A minibinder against the ribonuclease P protein component of Thermodesulfobacteriota

The starting design is a helical minibinder of 91 residues, set against a strand and a helix of the ribonuclease P protein component from Thermodesulfobacteriota. All structures and binding effects described here come from computation rather than measurement.

Target sequence: MSRLSEQNEKPFRASHPCQPEKEGPLAAYRLDQRFRPCERLRRRREFDRVYQKGRRLYLPYLKVLLLPNDLGYARLGLSVSRKFGKAVKRNRAKRILREIFRRHKELFPASHDVVLAPRTEILNKRQEEILADLQKLFEKYEKNRSHTHKTL

Starting design: MDLEDKLAEAYFKLPEDEFADVVVREFRRNEGSEPARRRIVEFLETIILYNGDAERGFAALERLERSFPRYREAFRERIEFYRRILEEESR

Predicted structure:
Amino acid sequence: MSRLSEQNEKPFRASHPCQPEKEGPLAAYRLDQRFRPCERLRRRREFDRVYQKGRRLYLPYLKVLLLPNDLGYARLGLSVSRKFGKAVKRNRAKRILREIFRRHKELFPASHDVVLAPRTEILNKRQEEILADLQKLFEKYEKNRSHTHKTL
Amino acid sequence: MDLEDKLAEAYFKLPEDEFADVVVREFRRNEGSEPARRRIVEFLETIILYNGDAERGFAALERLERSFPRYREAFRERIEFYRRILEEESR
Repeated sequence: MSRLSEQNEKPFRASHPCQPEKEGPLAAYRLDQRFRPCERLRRRREFDRVYQKGRRLYLPYLKVLLLPNDLGYARLGLSVSRKFGKAVKRNRAKRILREIFRRHKELFPASHDVVLAPRTEILNKRQEEILADLQKLFEKYEKNRSHTHKTL
Repeated sequence: MDLEDKLAEAYFKLPEDEFADVVVREFRRNEGSEPARRRIVEFLETIILYNGDAERGFAALERLERSFPRYREAFRERIEFYRRILEEESR
């Protein structure tokens, strides 16, 4: 029995559902606002890897962890602790973050596993504020990755 | 509350000097744990390079430099490294 069916099925990837079908129009790719199964981090192993090896970034209401992957697209994991609050509040935080990812995939660093760990203050933030903060954070991340690489 | 969460709370809620006090305290408390001490320094790297708060980040690093003479050269090297990166960004 395969314990890692996704990994054990890697012998042939020409038709993976999340791979761009072709070098089609970028506009069509950006208009896809689904949160696809292949874009989700779900396995404990995947979260553990990001927590162990990823770079942590901080906003007053959100911890962001980033780990490069080789997929050509970003994957999203949500880590909302039980200390966050009751299930209704946790589900609302998850919905807010999924909506942001789904509608603004181009904002997220390509070829990264991204874990978002919100604090309860996120429930008081406007979506526009969250987007602006993430945009600035990801822009600095990408800029500084390049500088660190060149300084060897 | 884990180490980075404690540091982040202090960073966002406390004045510069009080945040530096927390950084020094946590660095001292984690004597014998190089991974934990590394995580503290990595937090400061984050606020300097990614949050854009070089003033408070350098203040905390300079406090560590003064508070832990055994590591003074290592902290000086990090401070200079980050300053070079930030100078390149300002061009």

The binder's first and third helices lie along the target strand that runs from Arg55 to Leu59. Binder Tyr50 reaches between that strand and the target helix bearing Lys140, Tyr141 and Asn144. Binder Asp2 and Asp5 pair with target Lys63, and binder Glu45 with target Arg55. Each swap is made in the binder and compared with the template, the best design so far.

The first variant changes phenylalanine 12 to lysine. The phenylalanine rests against target Tyr58, Leu59 and Pro60. When this swap is introduced, predicted binding declines sharply. No reliable pose emerges, which suggests that this largely nonpolar patch needs a hydrophobic partner and accommodates a charged one poorly.

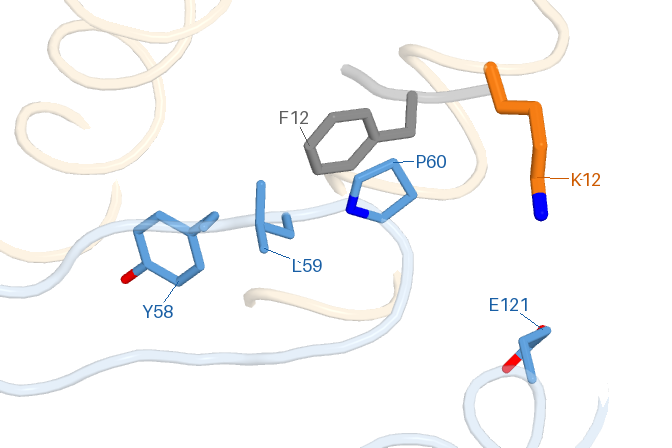
Phenylalanine 12 to lysine near target Tyr58, Leu59 and Pro60, with the old side chain gray, the new one orange and target residues blue. Here and below, any dashes link polar atoms that lie close in one sampled model; the text follows the consensus of the predictions, so the two can differ.

Glutamate 89 to tryptophan replaces a fifth-helix residue that touches target Lys143 and hydrogen-bonds to target Asn144. Here predicted binding worsens. The indole meets target Asn144 and His147, hydrogen-bonding to the latter, but the pose shifts: binder Glu4 leaves target Tyr58, and binder Tyr50 leaves target Lys140. The bulky ring may gain its contacts at the expense of the wider fit.

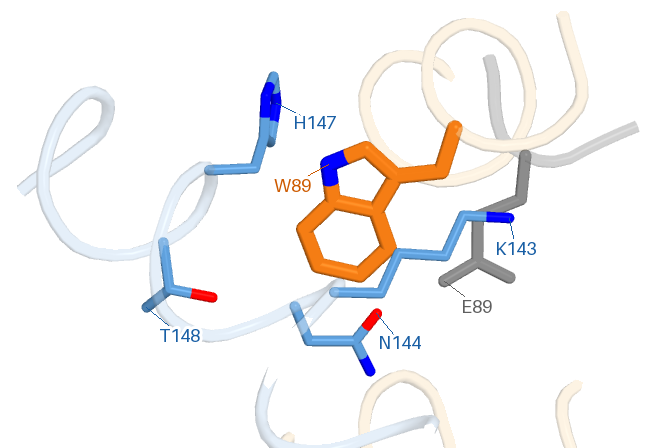
Glutamate 89 to tryptophan near target Lys143, Asn144 and His147.

Arginine 38 to asparagine alters a third-helix position with no consistent target contact. With this swap, the binder is predicted to hold the target more firmly, and the variant becomes the template. The asparagine has no consistent partner either, so contacts do not explain the gain. Removing a positive charge may help against so basic a target.

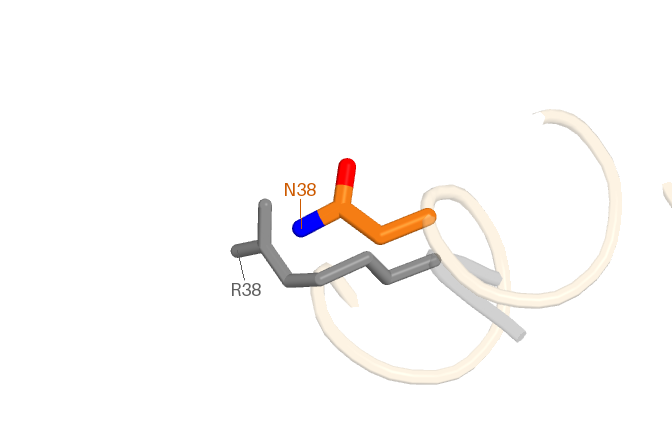
Arginine 38 to asparagine, with no target residue close enough to draw.

Glutamate 34 to arginine reverses a charge on the same helix, again without a lasting target contact. In its presence, modelled binding appears unaffected, and the template stands. The arginine also finds no partner, so charge evidently does not matter everywhere on this helix.

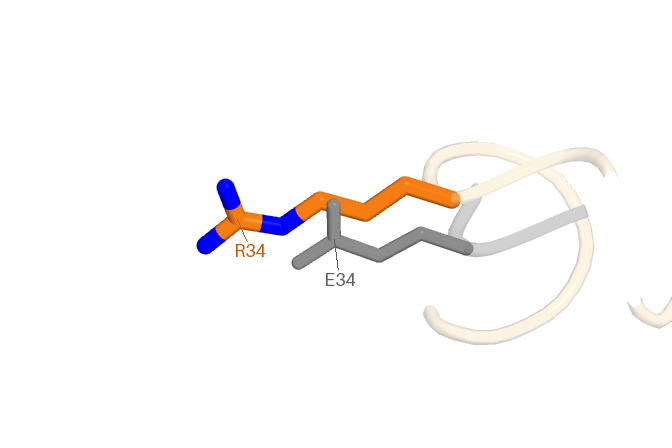
Glutamate 34 to arginine, with no target residue close enough to draw.

Alanine 8 to aspartate changes a small first-helix residue that sits against target Tyr58. If this swap is made, binding is predicted to be far poorer. The aspartate still touches that ring and forms a salt bridge with target Arg119, while binder Asp2 gains one with target Arg56. The cost of shielding a carboxylate from water beside an aromatic ring probably outweighs these new pairings.

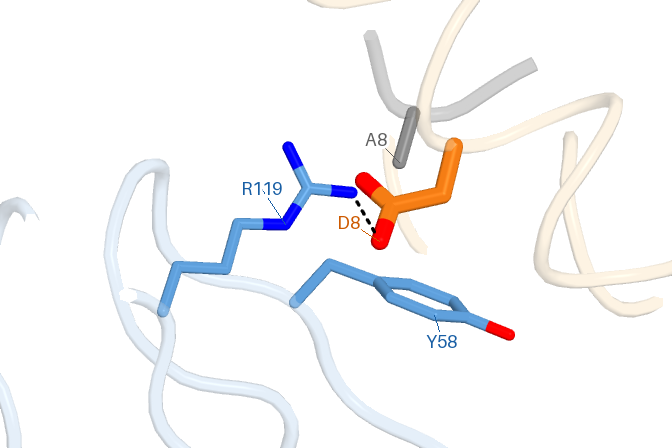
Alanine 8 to aspartate near target Tyr58 and Arg119.

Phenylalanine 81 to tyrosine adds a hydroxyl to a fifth-helix ring that makes no regular target contact. When it enters the template, computed binding holds steady, and the swap is not kept. The tyrosine hydrogen-bonds to the backbone of target Thr148, a loop contact that may merely replace a bond to water.

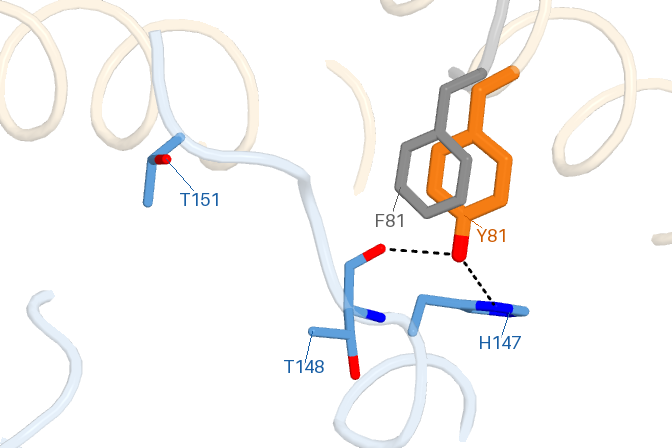
Phenylalanine 81 to tyrosine near target His147, Thr148 and Thr151.

Asparagine 51 to tyrosine enlarges a third-helix residue that hydrogen-bonds to the backbone of target Tyr58. The predicted consequence is much worse binding. The new ring keeps a bond to that backbone and leans on target Tyr58, but binder Ala8 and Phe12 lose touch with it, and binder Leu49 loses its backbone bond to target Asn144. The larger side chain seems to crowd out its neighbours.

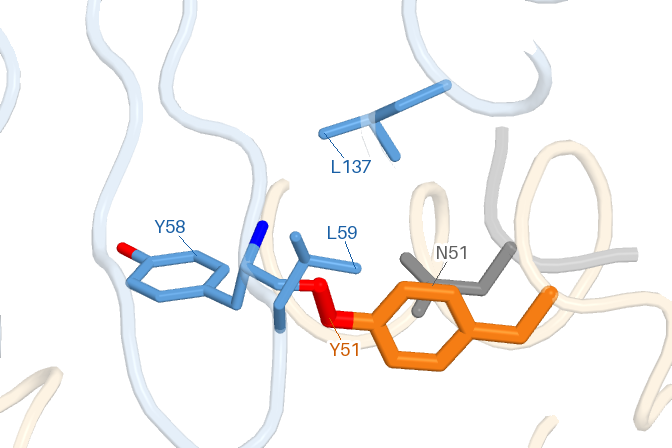
Asparagine 51 to tyrosine near target Tyr58, Leu59 and Leu137.

Glutamate 4 to methionine removes the charge from a first-helix residue lying against target Arg56 and Tyr58. With methionine, the binder is expected to hold the target about as firmly, and the template is unchanged. Only the contact with target Arg56 remains. The glutamate forms no salt bridge, so its charge was probably contributing little.

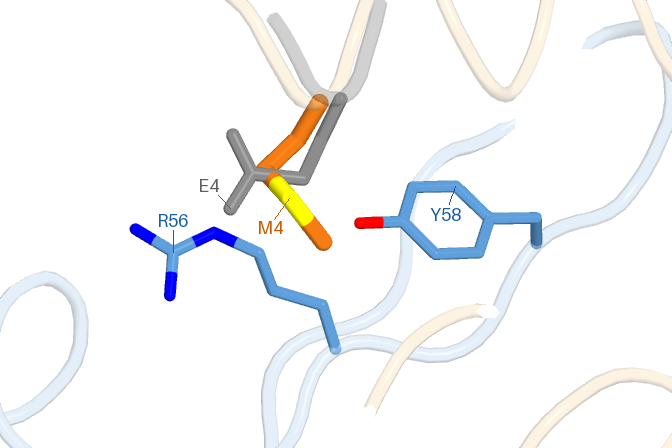
Glutamate 4 to methionine near target Arg56 and Tyr58.

Glutamate 4 to aspartate shortens that same side chain beside target Arg56 and Tyr58 while keeping its charge. In the presence of aspartate, predicted binding appears enhanced, and this variant becomes the template. The aspartate keeps both contacts, forms salt bridges with target Arg56 and Lys63, and hydrogen-bonds to target Tyr58. The shorter chain apparently places the carboxylate where these partners converge. Binder Arg39 also now lies against the like-charged target Arg56.

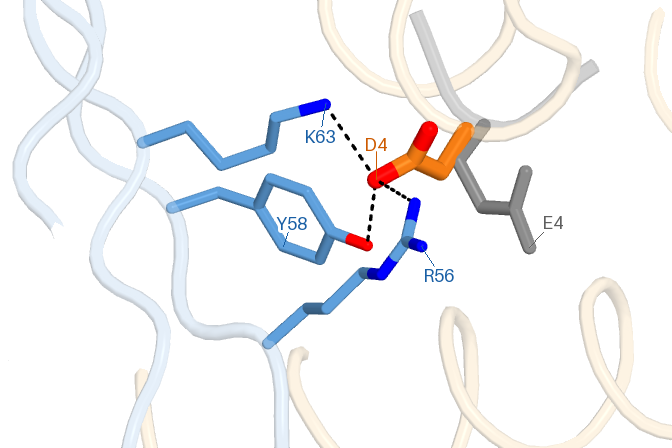
Glutamate 4 to aspartate near target Arg56, Tyr58 and Lys63.

Glutamate 34 to arginine is tried again in this template, where the glutamate grazes Thr151 and Leu152 at the target's tail. If the swap is made, predicted binding is comparable, and glutamate stays. The arginine brushes the same residues, and binder Arg78 gains a hydrogen bond to the backbone of target His149. These peripheral contacts seem to count for little.

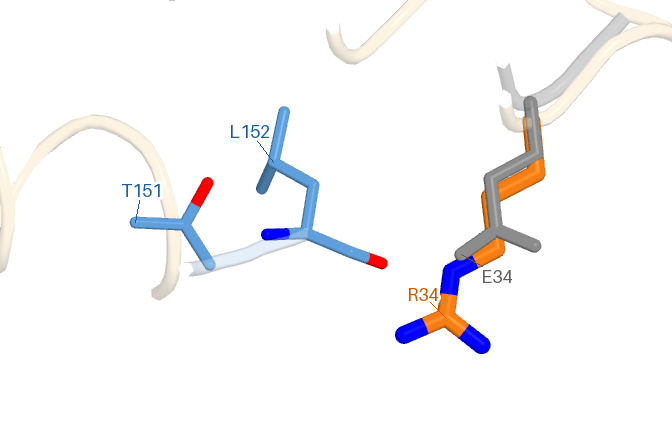
Glutamate 34 to arginine near target Thr151 and Leu152.

Arginine 39 to methionine neutralizes the third-helix residue lying against target Arg56. When it is introduced, modelled binding holds about level, so the swap is set aside. The methionine scarcely reaches target Arg56, and binder Ala74 and Arg78 lose contacts with the target's tail. Any relief from repulsion may be offset by the lost packing.

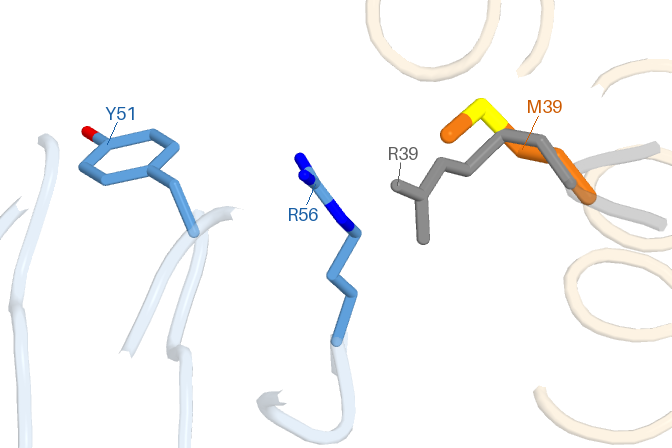
Arginine 39 to methionine near target Tyr51 and Arg56.

Glutamate 89 to histidine revisits a residue that, in this template, simply rests on target Lys143. Predicted binding holds, and the template is retained. Histidine keeps that contact, suggesting that the position needs no negative charge and tolerates a ring smaller than tryptophan's.

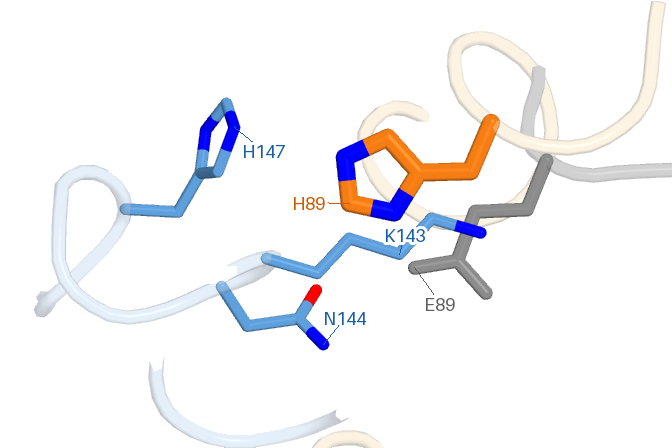
Glutamate 89 to histidine near target Lys143, Asn144 and His147.

Threonine 46 to serine removes a methyl group from a third-helix residue that hydrogen-bonds to the backbone of target Arg56 and touches target Leu57 and Tyr58. With serine, the binder is predicted to hold the target more firmly, and the swap is carried forward. The hydrogen bond and the contact with target Tyr58 persist, the one with target Leu57 goes, and binder Asp2 regains its salt bridge with target Lys63. The smaller residue may let the helix settle better against the strand.

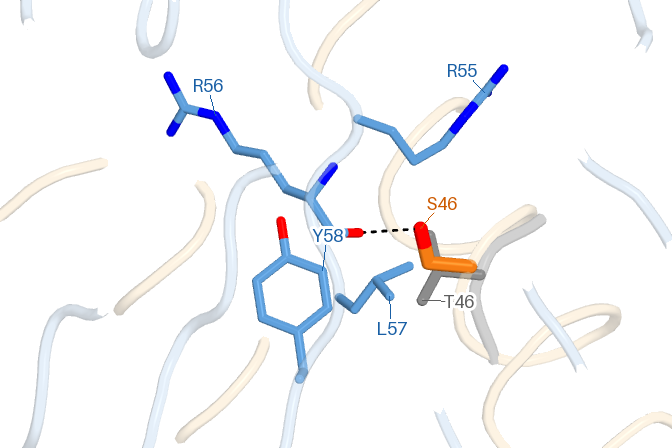
Threonine 46 to serine near target Arg55, Arg56, Leu57 and Tyr58.

Aspartate 4 to isoleucine puts a branched hydrocarbon in place of the carboxylate that engages target Arg56, Tyr58 and Lys63. In its presence, computed binding appears greatly diminished. The isoleucine touches only target Tyr58, and binder Asp2 loses its pairing with target Lys63. Methionine could stand in for an unpaired glutamate, but nonpolar packing apparently cannot replace the aspartate's polar network.

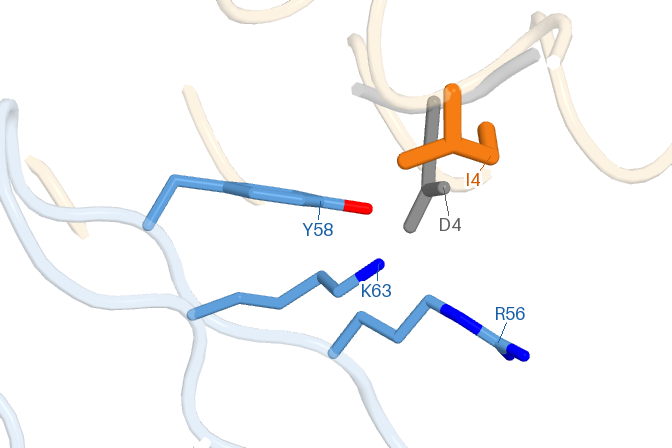
Aspartate 4 to isoleucine near target Arg56, Tyr58 and Lys63.

Glutamate 34 to leucine replaces a side chain that now hydrogen-bonds to target Thr151. If this swap is made, binding is expected to be similar, and the template stands. Leucine rests on target Leu152 instead, apparently trading one minor contact for another.

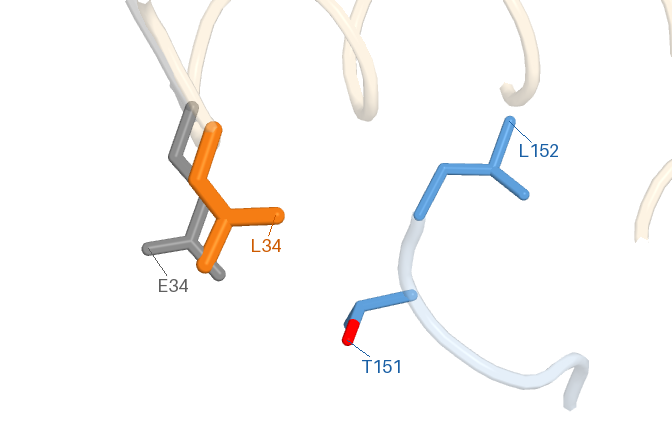
Glutamate 34 to leucine near target Thr151 and Leu152.

The best design combines arginine 38 to asparagine, glutamate 4 to aspartate and threonine 46 to serine. It is predicted to bind far better than the starting design, with a confidently modelled interface. In this model, binder Asn38 touches target Thr151 and hydrogen-bonds to the backbone of target Leu152, contacts not seen when it was introduced.

Final design: MDLDDKLAEAYFKLPEDEFADVVVREFRRNEGSEPARNRIVEFLESIILYNGDAERGFAALERLERSFPRYREAFRERIEFYRRILEEESR

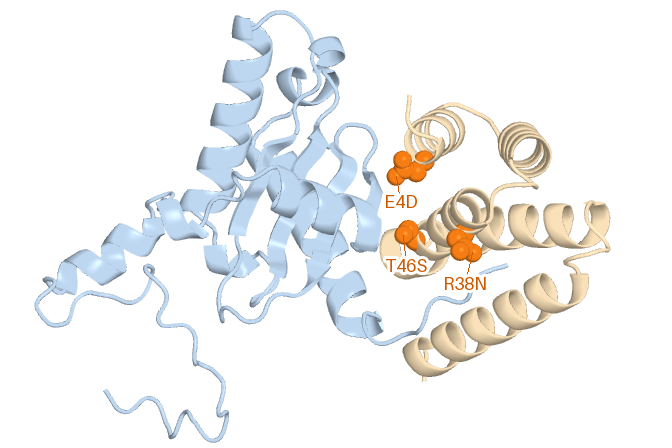
The whole final complex, with the target pale blue, the binder pale orange and side chains that differ from the start as orange spheres.

The predictions favor a binder fitted closely around target Tyr58. That means a hydrophobic ring at binder position 12, a small uncharged residue at 8, and compact polar side chains, serine at 46 and asparagine at 51, bonded to the target strand's backbone. At binder position 4 they favor aspartate, placed to reach target Arg56, Tyr58 and Lys63, and at 38, asparagine over arginine. Binder Tyr50 spans the target's strand and helix but was never varied. Binder positions 34, 39 and 81 tolerate the swaps tried. The predictions disfavor lysine at binder position 12, aspartate at 8, isoleucine at 4, and large rings at 51 or 89, even where a swap adds a salt bridge or hydrogen bond.